# Interface mutations in a minibinder against a Pucciniomycotina phosphotyrosine protein phosphatase I domain

The surface covered by the binder consisted mostly of loops, which presented exposed tyrosines among charged side chains, together with an asparagine-rich helical segment. It belonged to a phosphotyrosine protein phosphatase I domain-containing protein from Pucciniomycotina, which the 82-residue minibinder engaged through its first two helices.

Target sequence: MAKLNVMIVCLGNICRSPLGGAVLAHLIKTRGLSADFDRIESCGTAGYHIGEEPDERSVAVCRKHGVPINSLAQQINPQHFHDFDWILASDKNNLKNLQRIQPPGSRAQVVLFGSFDDQQPIADPYYQRDGFEATYDQILRYCNAFLAHLGYGDAQANL

Starting binder sequence: QKLREVDYEGMTPEEAAAALHMQFREYKRIVAAAGYSPEEKEEMIDEMMAAIKEVKEALENDDPAYDEKLQALKRIQEKVNP

All structures and effects were computed, by comparing predicted interfaces, and none was measured. Each mutant was made from and compared with the best design up to that point, called the working design.

## Around the target's Tyr126 and Tyr127 loop

Where A17M was made in helix 1, predicted affinity slipped. Binder Ala17 had grazed target Leu11, and methionine added only glancing contact with Tyr48 and Tyr127. Although contacts formed elsewhere, binder Pro13 and Glu14 no longer rested against target Asn93, suggesting that the larger side chain shifted the start of the helix.

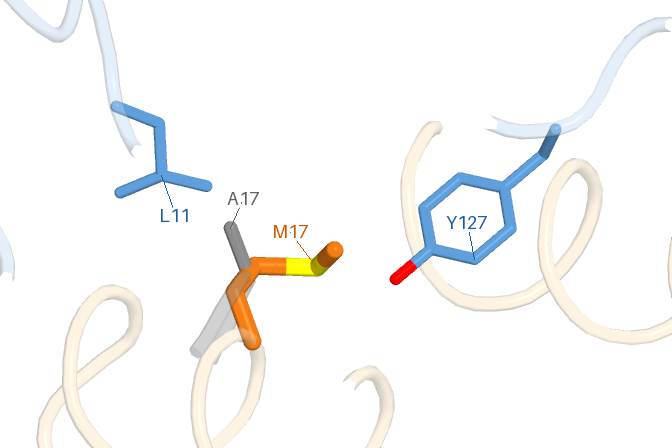
A17M beside target Leu11 and Tyr127, with the old side chain in gray, the new one in orange and target residues in blue. Here and below, any dashes link polar atoms that lie close in one sampled model; some don't hold up in repeat predictions, and the text doesn't count them.

When K53H was introduced in helix 2, modelled binding held steady. Histidine lay against target Gln128 as lysine had, so that contact appeared not to need a full positive charge. Binder His21 gained a hydrogen bond to target Tyr127 without evident benefit, and lysine was retained.

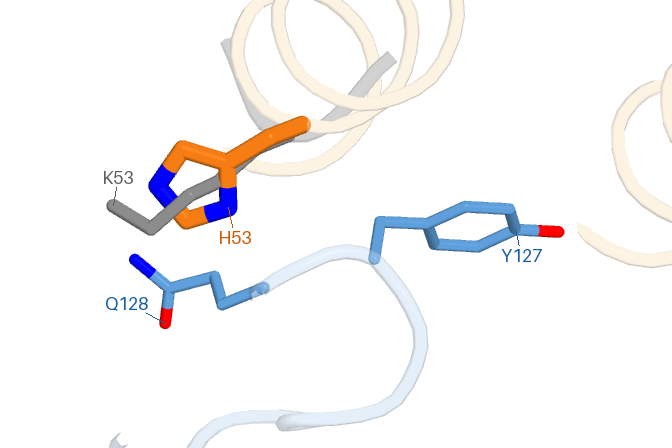
K53H with target Tyr127 and Gln128.

Mutant F24S was predicted to be strongly affinity-lowering. Binder Phe24, in helix 1, had nestled against target Tyr126 and Tyr127, whereas the serine mutant could not be placed reliably on the target. A small polar side chain probably could not replace the broad nonpolar face that covered these rings.

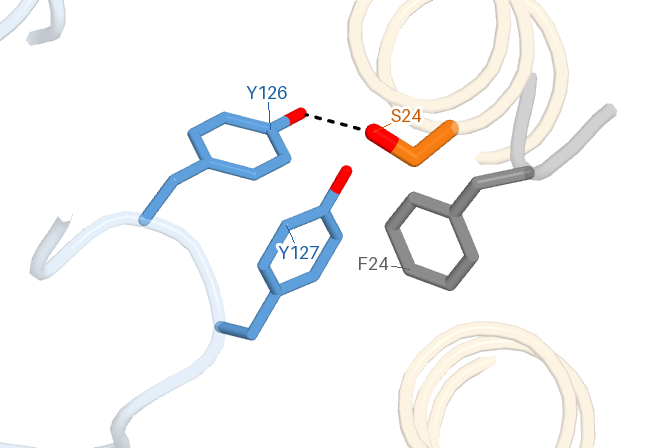
F24S with target Tyr126 and Tyr127.

## Helix 1 and its target partners

The E14L mutant showed essentially unchanged binding in the prediction and was not kept. Binder Glu14 had hydrogen-bonded to target Thr45, Asn94 and Asn97, but sat near the like-charged Asp91. Leucine instead leaned on Thr45 and Ala46. New packing and relief of repulsion may have offset the lost hydrogen bonds.

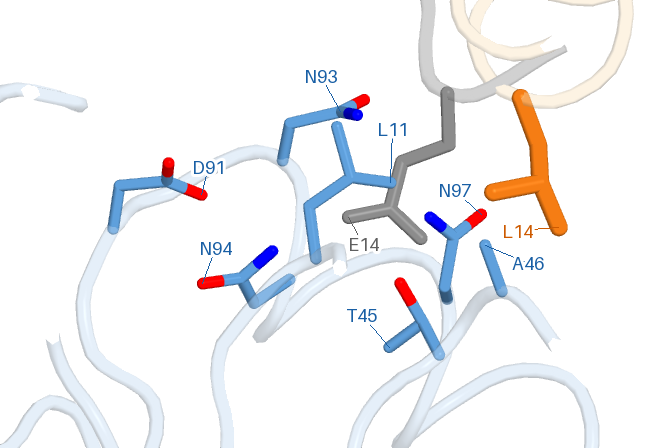
E14L with target Thr45, Ala46, Asp91, Asn94 and Asn97.

In the K28H mutant, the computed association was weaker than in the working design. Binder Lys28 had only brushed target Tyr126, histidine made no lasting contact, and binder His21 gained a hydrogen bond to target Tyr127. These small differences did not clearly explain the loss.

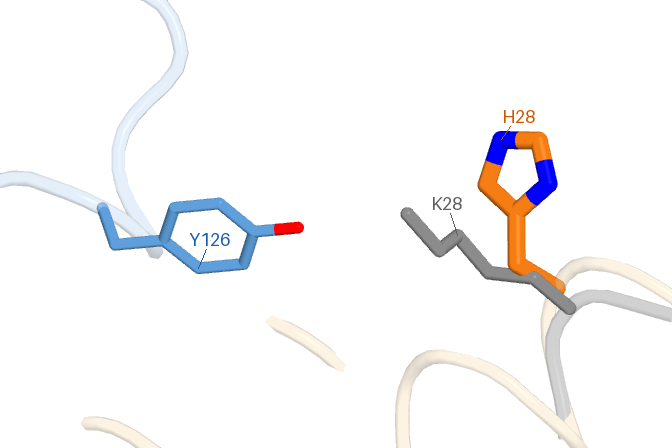
K28H with target Tyr126.

Where E14F, A17Q, I45K and D46E were made together, predicted affinity fell steeply, and no dependable binding mode emerged. In helix 1, phenylalanine could not reproduce the hydrogen bonds of Glu14, and glutamine added bulk near target Leu11. In helix 2, Asp46 had formed a salt bridge with target Arg129, while I45K put a positive charge near that arginine. No single mutation could be blamed.

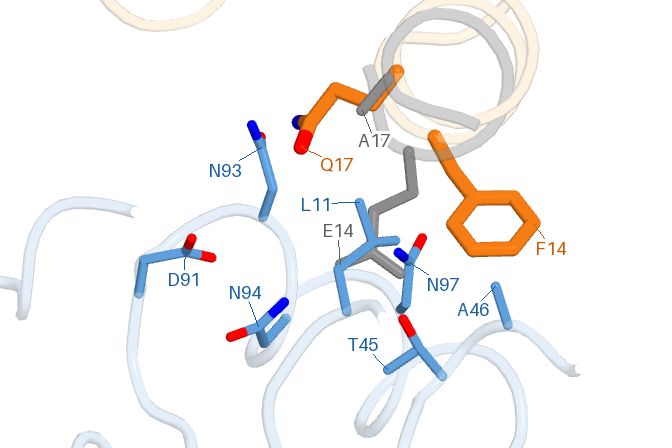
E14F and A17Q with target Leu11, Thr45, Asn93, Asn94 and Asn97.

Introducing E14Q, R25N, I45K and L59M gave much looser modelled binding, with the binder's placement uncertain. Apart from Glu14, the replaced residues had been peripheral: Arg25 skimmed target Tyr48, Ile45 skimmed Arg129, and Leu59 had no stable partner. I45K was shared with the preceding mutant, making repulsion from Arg129 plausible, but it was never tested alone.

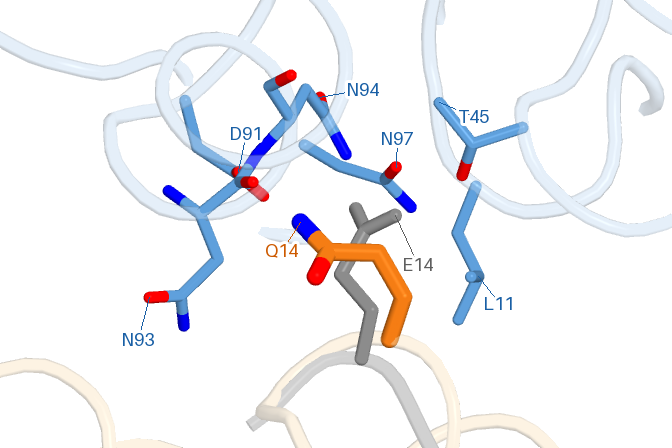
E14Q, laid onto the earlier design's pose, with target Thr45, Asp91, Asn94 and Asn97.

## The target's Asp91 and adjoining helix

Mutant E60D was classed by the prediction as affinity-enhancing and became the working design. This helix 2 position remained close to the like charge of target Asp91, but the shorter aspartate gained a hydrogen bond to Asn93, which may explain the improvement. Meanwhile, binder Ala17 settled against target Leu11, and Glu14 lost its packing with Thr45.

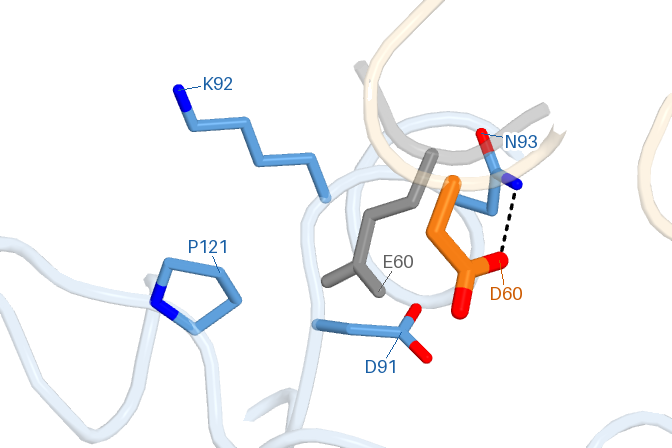
E60D with target Asp91, Lys92, Asn93 and Pro121.

The mutant combining P13G, E14D, K53R and D60E showed better predicted binding, and all four mutations were carried forward. Binder Gly13 kept little of proline's contact with target Asn93. Where Glu14 had rested on target Asn97, Asp14 also met Leu11 and Asn93 and hydrogen-bonded to Thr45, Asn94 and Asn97. Arg53 exchanged lysine's contact with target Gln128 for packing against Tyr127 and a hydrogen bond to its backbone. The restored Glu60 gave up the Asn93 bond, but bonded to the backbone of target Lys92 and lay along Asp91, Lys92 and Pro121. This mutant alone could not apportion the gain.

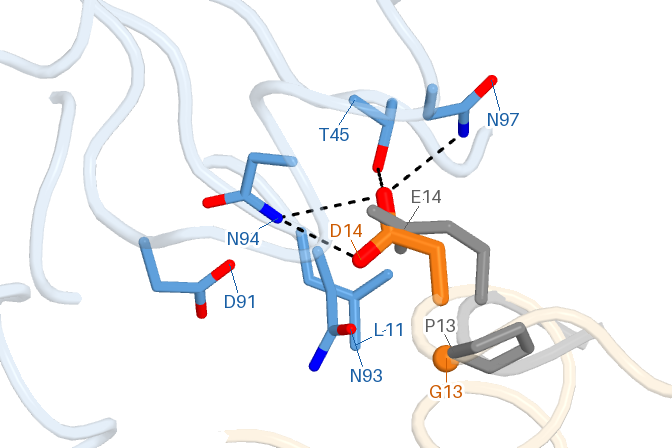
E14D and P13G with target Leu11, Thr45, Asn93, Asn94 and Asn97.

## Helix 2 opposite target Tyr127 and Gln128

In the R53H mutant, the modelled interaction was weaker than in the working design. Histidine touched target Gln128 and lost arginine's hold on Tyr127. Since histidine had earlier matched lysine, arginine's advantage probably lay in the reach and hydrogen bonding of its guanidinium group more than in charge alone.

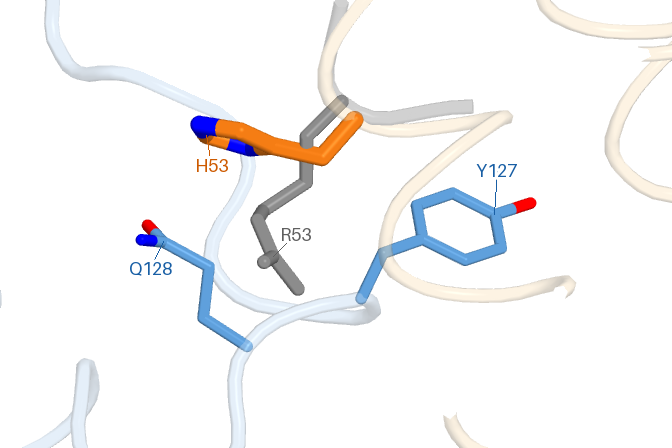
R53H with target Tyr127 and Gln128.

Where R53Y was made, computed affinity declined. Tyrosine likewise settled on target Gln128, and a new contact between binder Met49 and that glutamine did not compensate. This supported the inference that position 53 contributed more by engaging Tyr127.

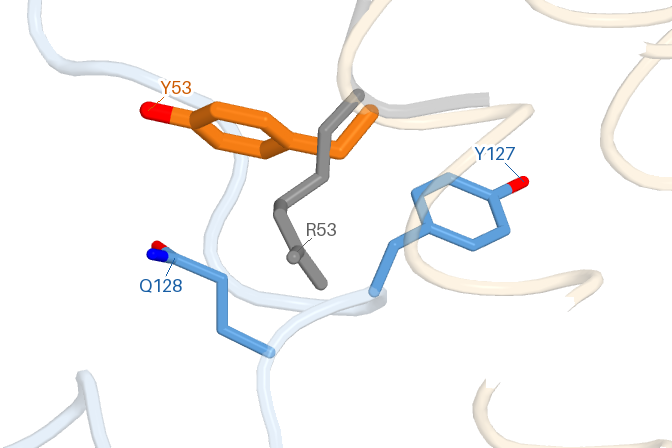
R53Y with target Tyr127 and Gln128.

## The polar borders of the tyrosine patch

When D14N, L20M, K28F and E60Y were introduced, predicted binding became far looser. Binder Asn14 kept hydrogen bonding to target Thr45 but not to Asn94 or Asn97, and Tyr60 lay against Asp91 and Asn93 without the bond to the Lys92 backbone. Met20, like leucine, scarcely reached target Tyr127, while Phe28 lost the faint contact with Tyr126. The missing polar bonds were a possible cause, though the effects could not be separated.

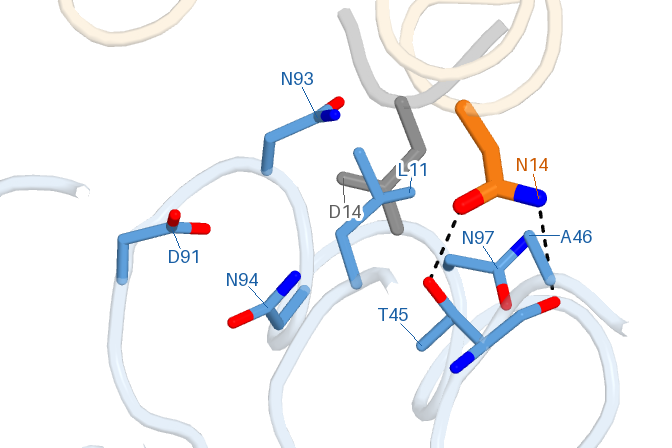
D14N with target Thr45, Asp91, Asn94 and Asn97.

Mutant R25E was computed to be affinity-enhancing and became the working design. Binder Arg25, in helix 1, had by now only grazed target His49, whereas glutamate hydrogen-bonded to Tyr126. A carboxylate is a good acceptor for a tyrosine hydroxyl, and with no other contact changed, this bond was the likely source of the gain.

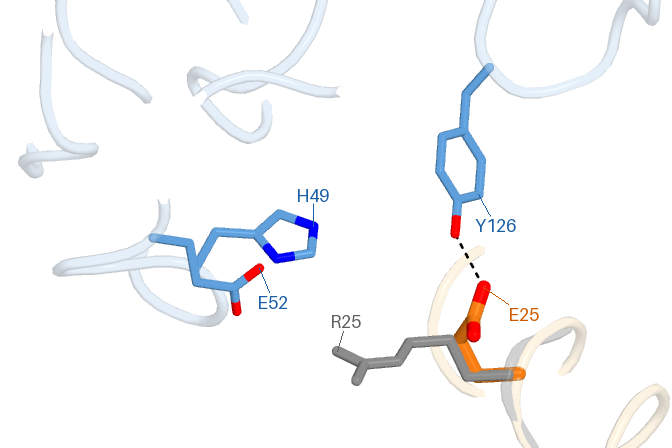
R25E with target His49, Glu52 and Tyr126.

## From target Arg129 across to Lys92

The E42F mutant showed about the same predicted binding and was not adopted. Binder Glu42, in helix 2, had formed a salt bridge with target Arg129. Phenylalanine instead pressed against that arginine and hydrogen-bonded to it through its own backbone, while binder Asp46 added packing there. The exchange was apparently even.

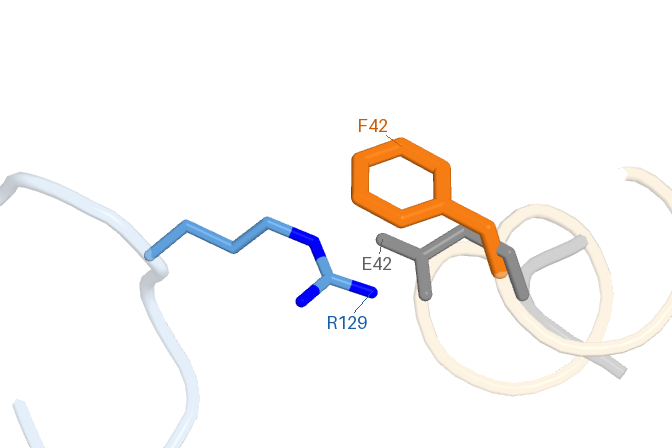
E42F with target Arg129.

In the mutant carrying A18I, H21L, E42D and E60M, the predicted association was much weaker than in the working design. Binder Ile18 added contact with target Leu11, and Leu21 stayed against Tyr48 and Tyr126 but lost histidine's hydrogen bond to His49. The shorter Asp42 lost the Arg129 salt bridge. Met60 touched target Asp91, Pro121 and Ala123, bonding to Lys92 backbone to backbone, and binder Asp14 traded its Asn94 bond for one to Asn93. Taken together, added nonpolar contact seemed a poor substitute for the polar pairings.

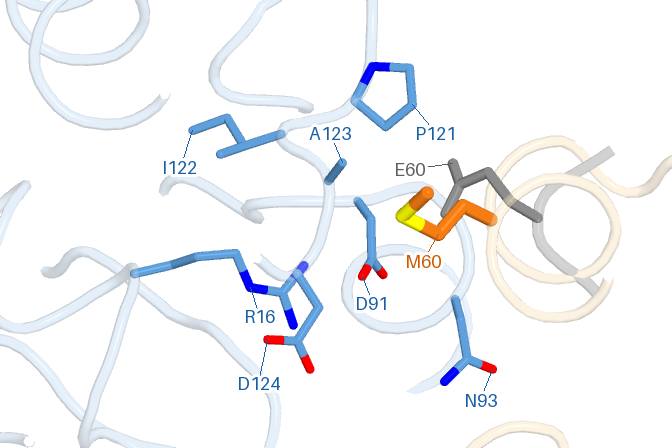
E60M with target Asp91, Pro121 and Ala123.

Introducing E25P, E42D, I52K and E60K led to far looser computed binding, with no trustworthy arrangement of the complex. The replaced binder residues had engaged target Tyr126, Arg129, Tyr127 and Lys92, respectively. Proline may have distorted helix 1, and Lys52 put a charge where isoleucine had covered an aromatic ring, but neither effect was isolated.

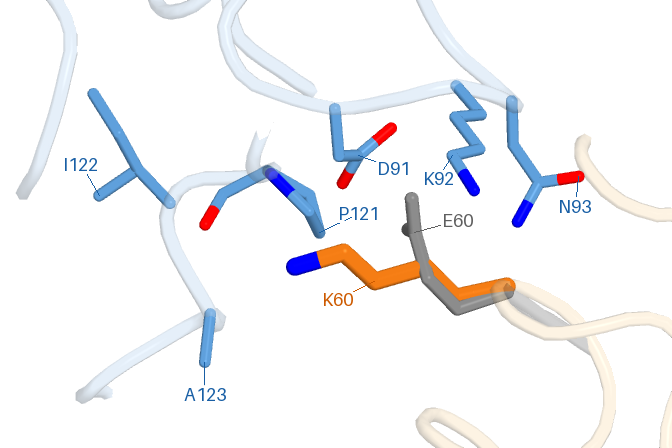
E60K, laid onto the earlier design's pose, with target Asp91, Lys92, Asn93 and Pro121.

## The interface as a whole

The best design carried P13G, E14D, R25E and K53R, with position 60 back at its original glutamate. Its interface was modelled with confidence, and its predicted binding was far better than that of the starting design.

Final binder sequence: QKLREVDYEGMTGDEAAAALHMQFEEYKRIVAAAGYSPEEKEEMIDEMMAAIREVKEALENDDPAYDEKLQALKRIQEKVNP

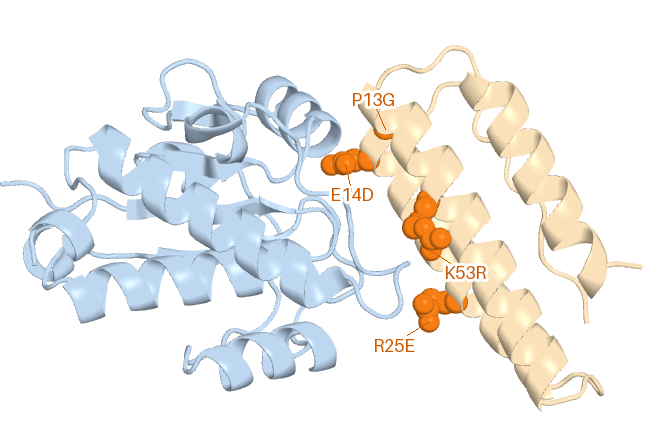
The final complex, with the target in pale blue, the binder in pale orange and side chains that differ from the start as orange spheres.

The predictions favored a binder that covered the target's tyrosines with largely nonpolar surface: aromatic Phe24 against Tyr126 and Tyr127, Met49 and Ile52 against Tyr127, and Ala18, His21 and Met22 against Tyr48. Around this core, single mutations most clearly supported glutamate at binder position 25, bonding to target Tyr126, and arginine at 53, reaching the Tyr127 backbone.

The favored design also kept the hydrogen bond from binder His21 to target His49 and paired its charges with the target's: Glu42 and Asp46 with Arg129, Lys56 with Asp124, and Asp62 with Lys96. Hydrogen-bonding acids suited binder positions 14 and 60 despite the nearby target Asp91, although leucine matched glutamate at 14, as phenylalanine did at 42.

The predictions disfavored serine at 24, methionine at 17, histidine at 28 and aromatic replacements for Arg53. With less certainty about any one position, they also argued against combinations that removed several polar contacts, put lysine at 45 or 52, or placed proline in the middle of helix 1.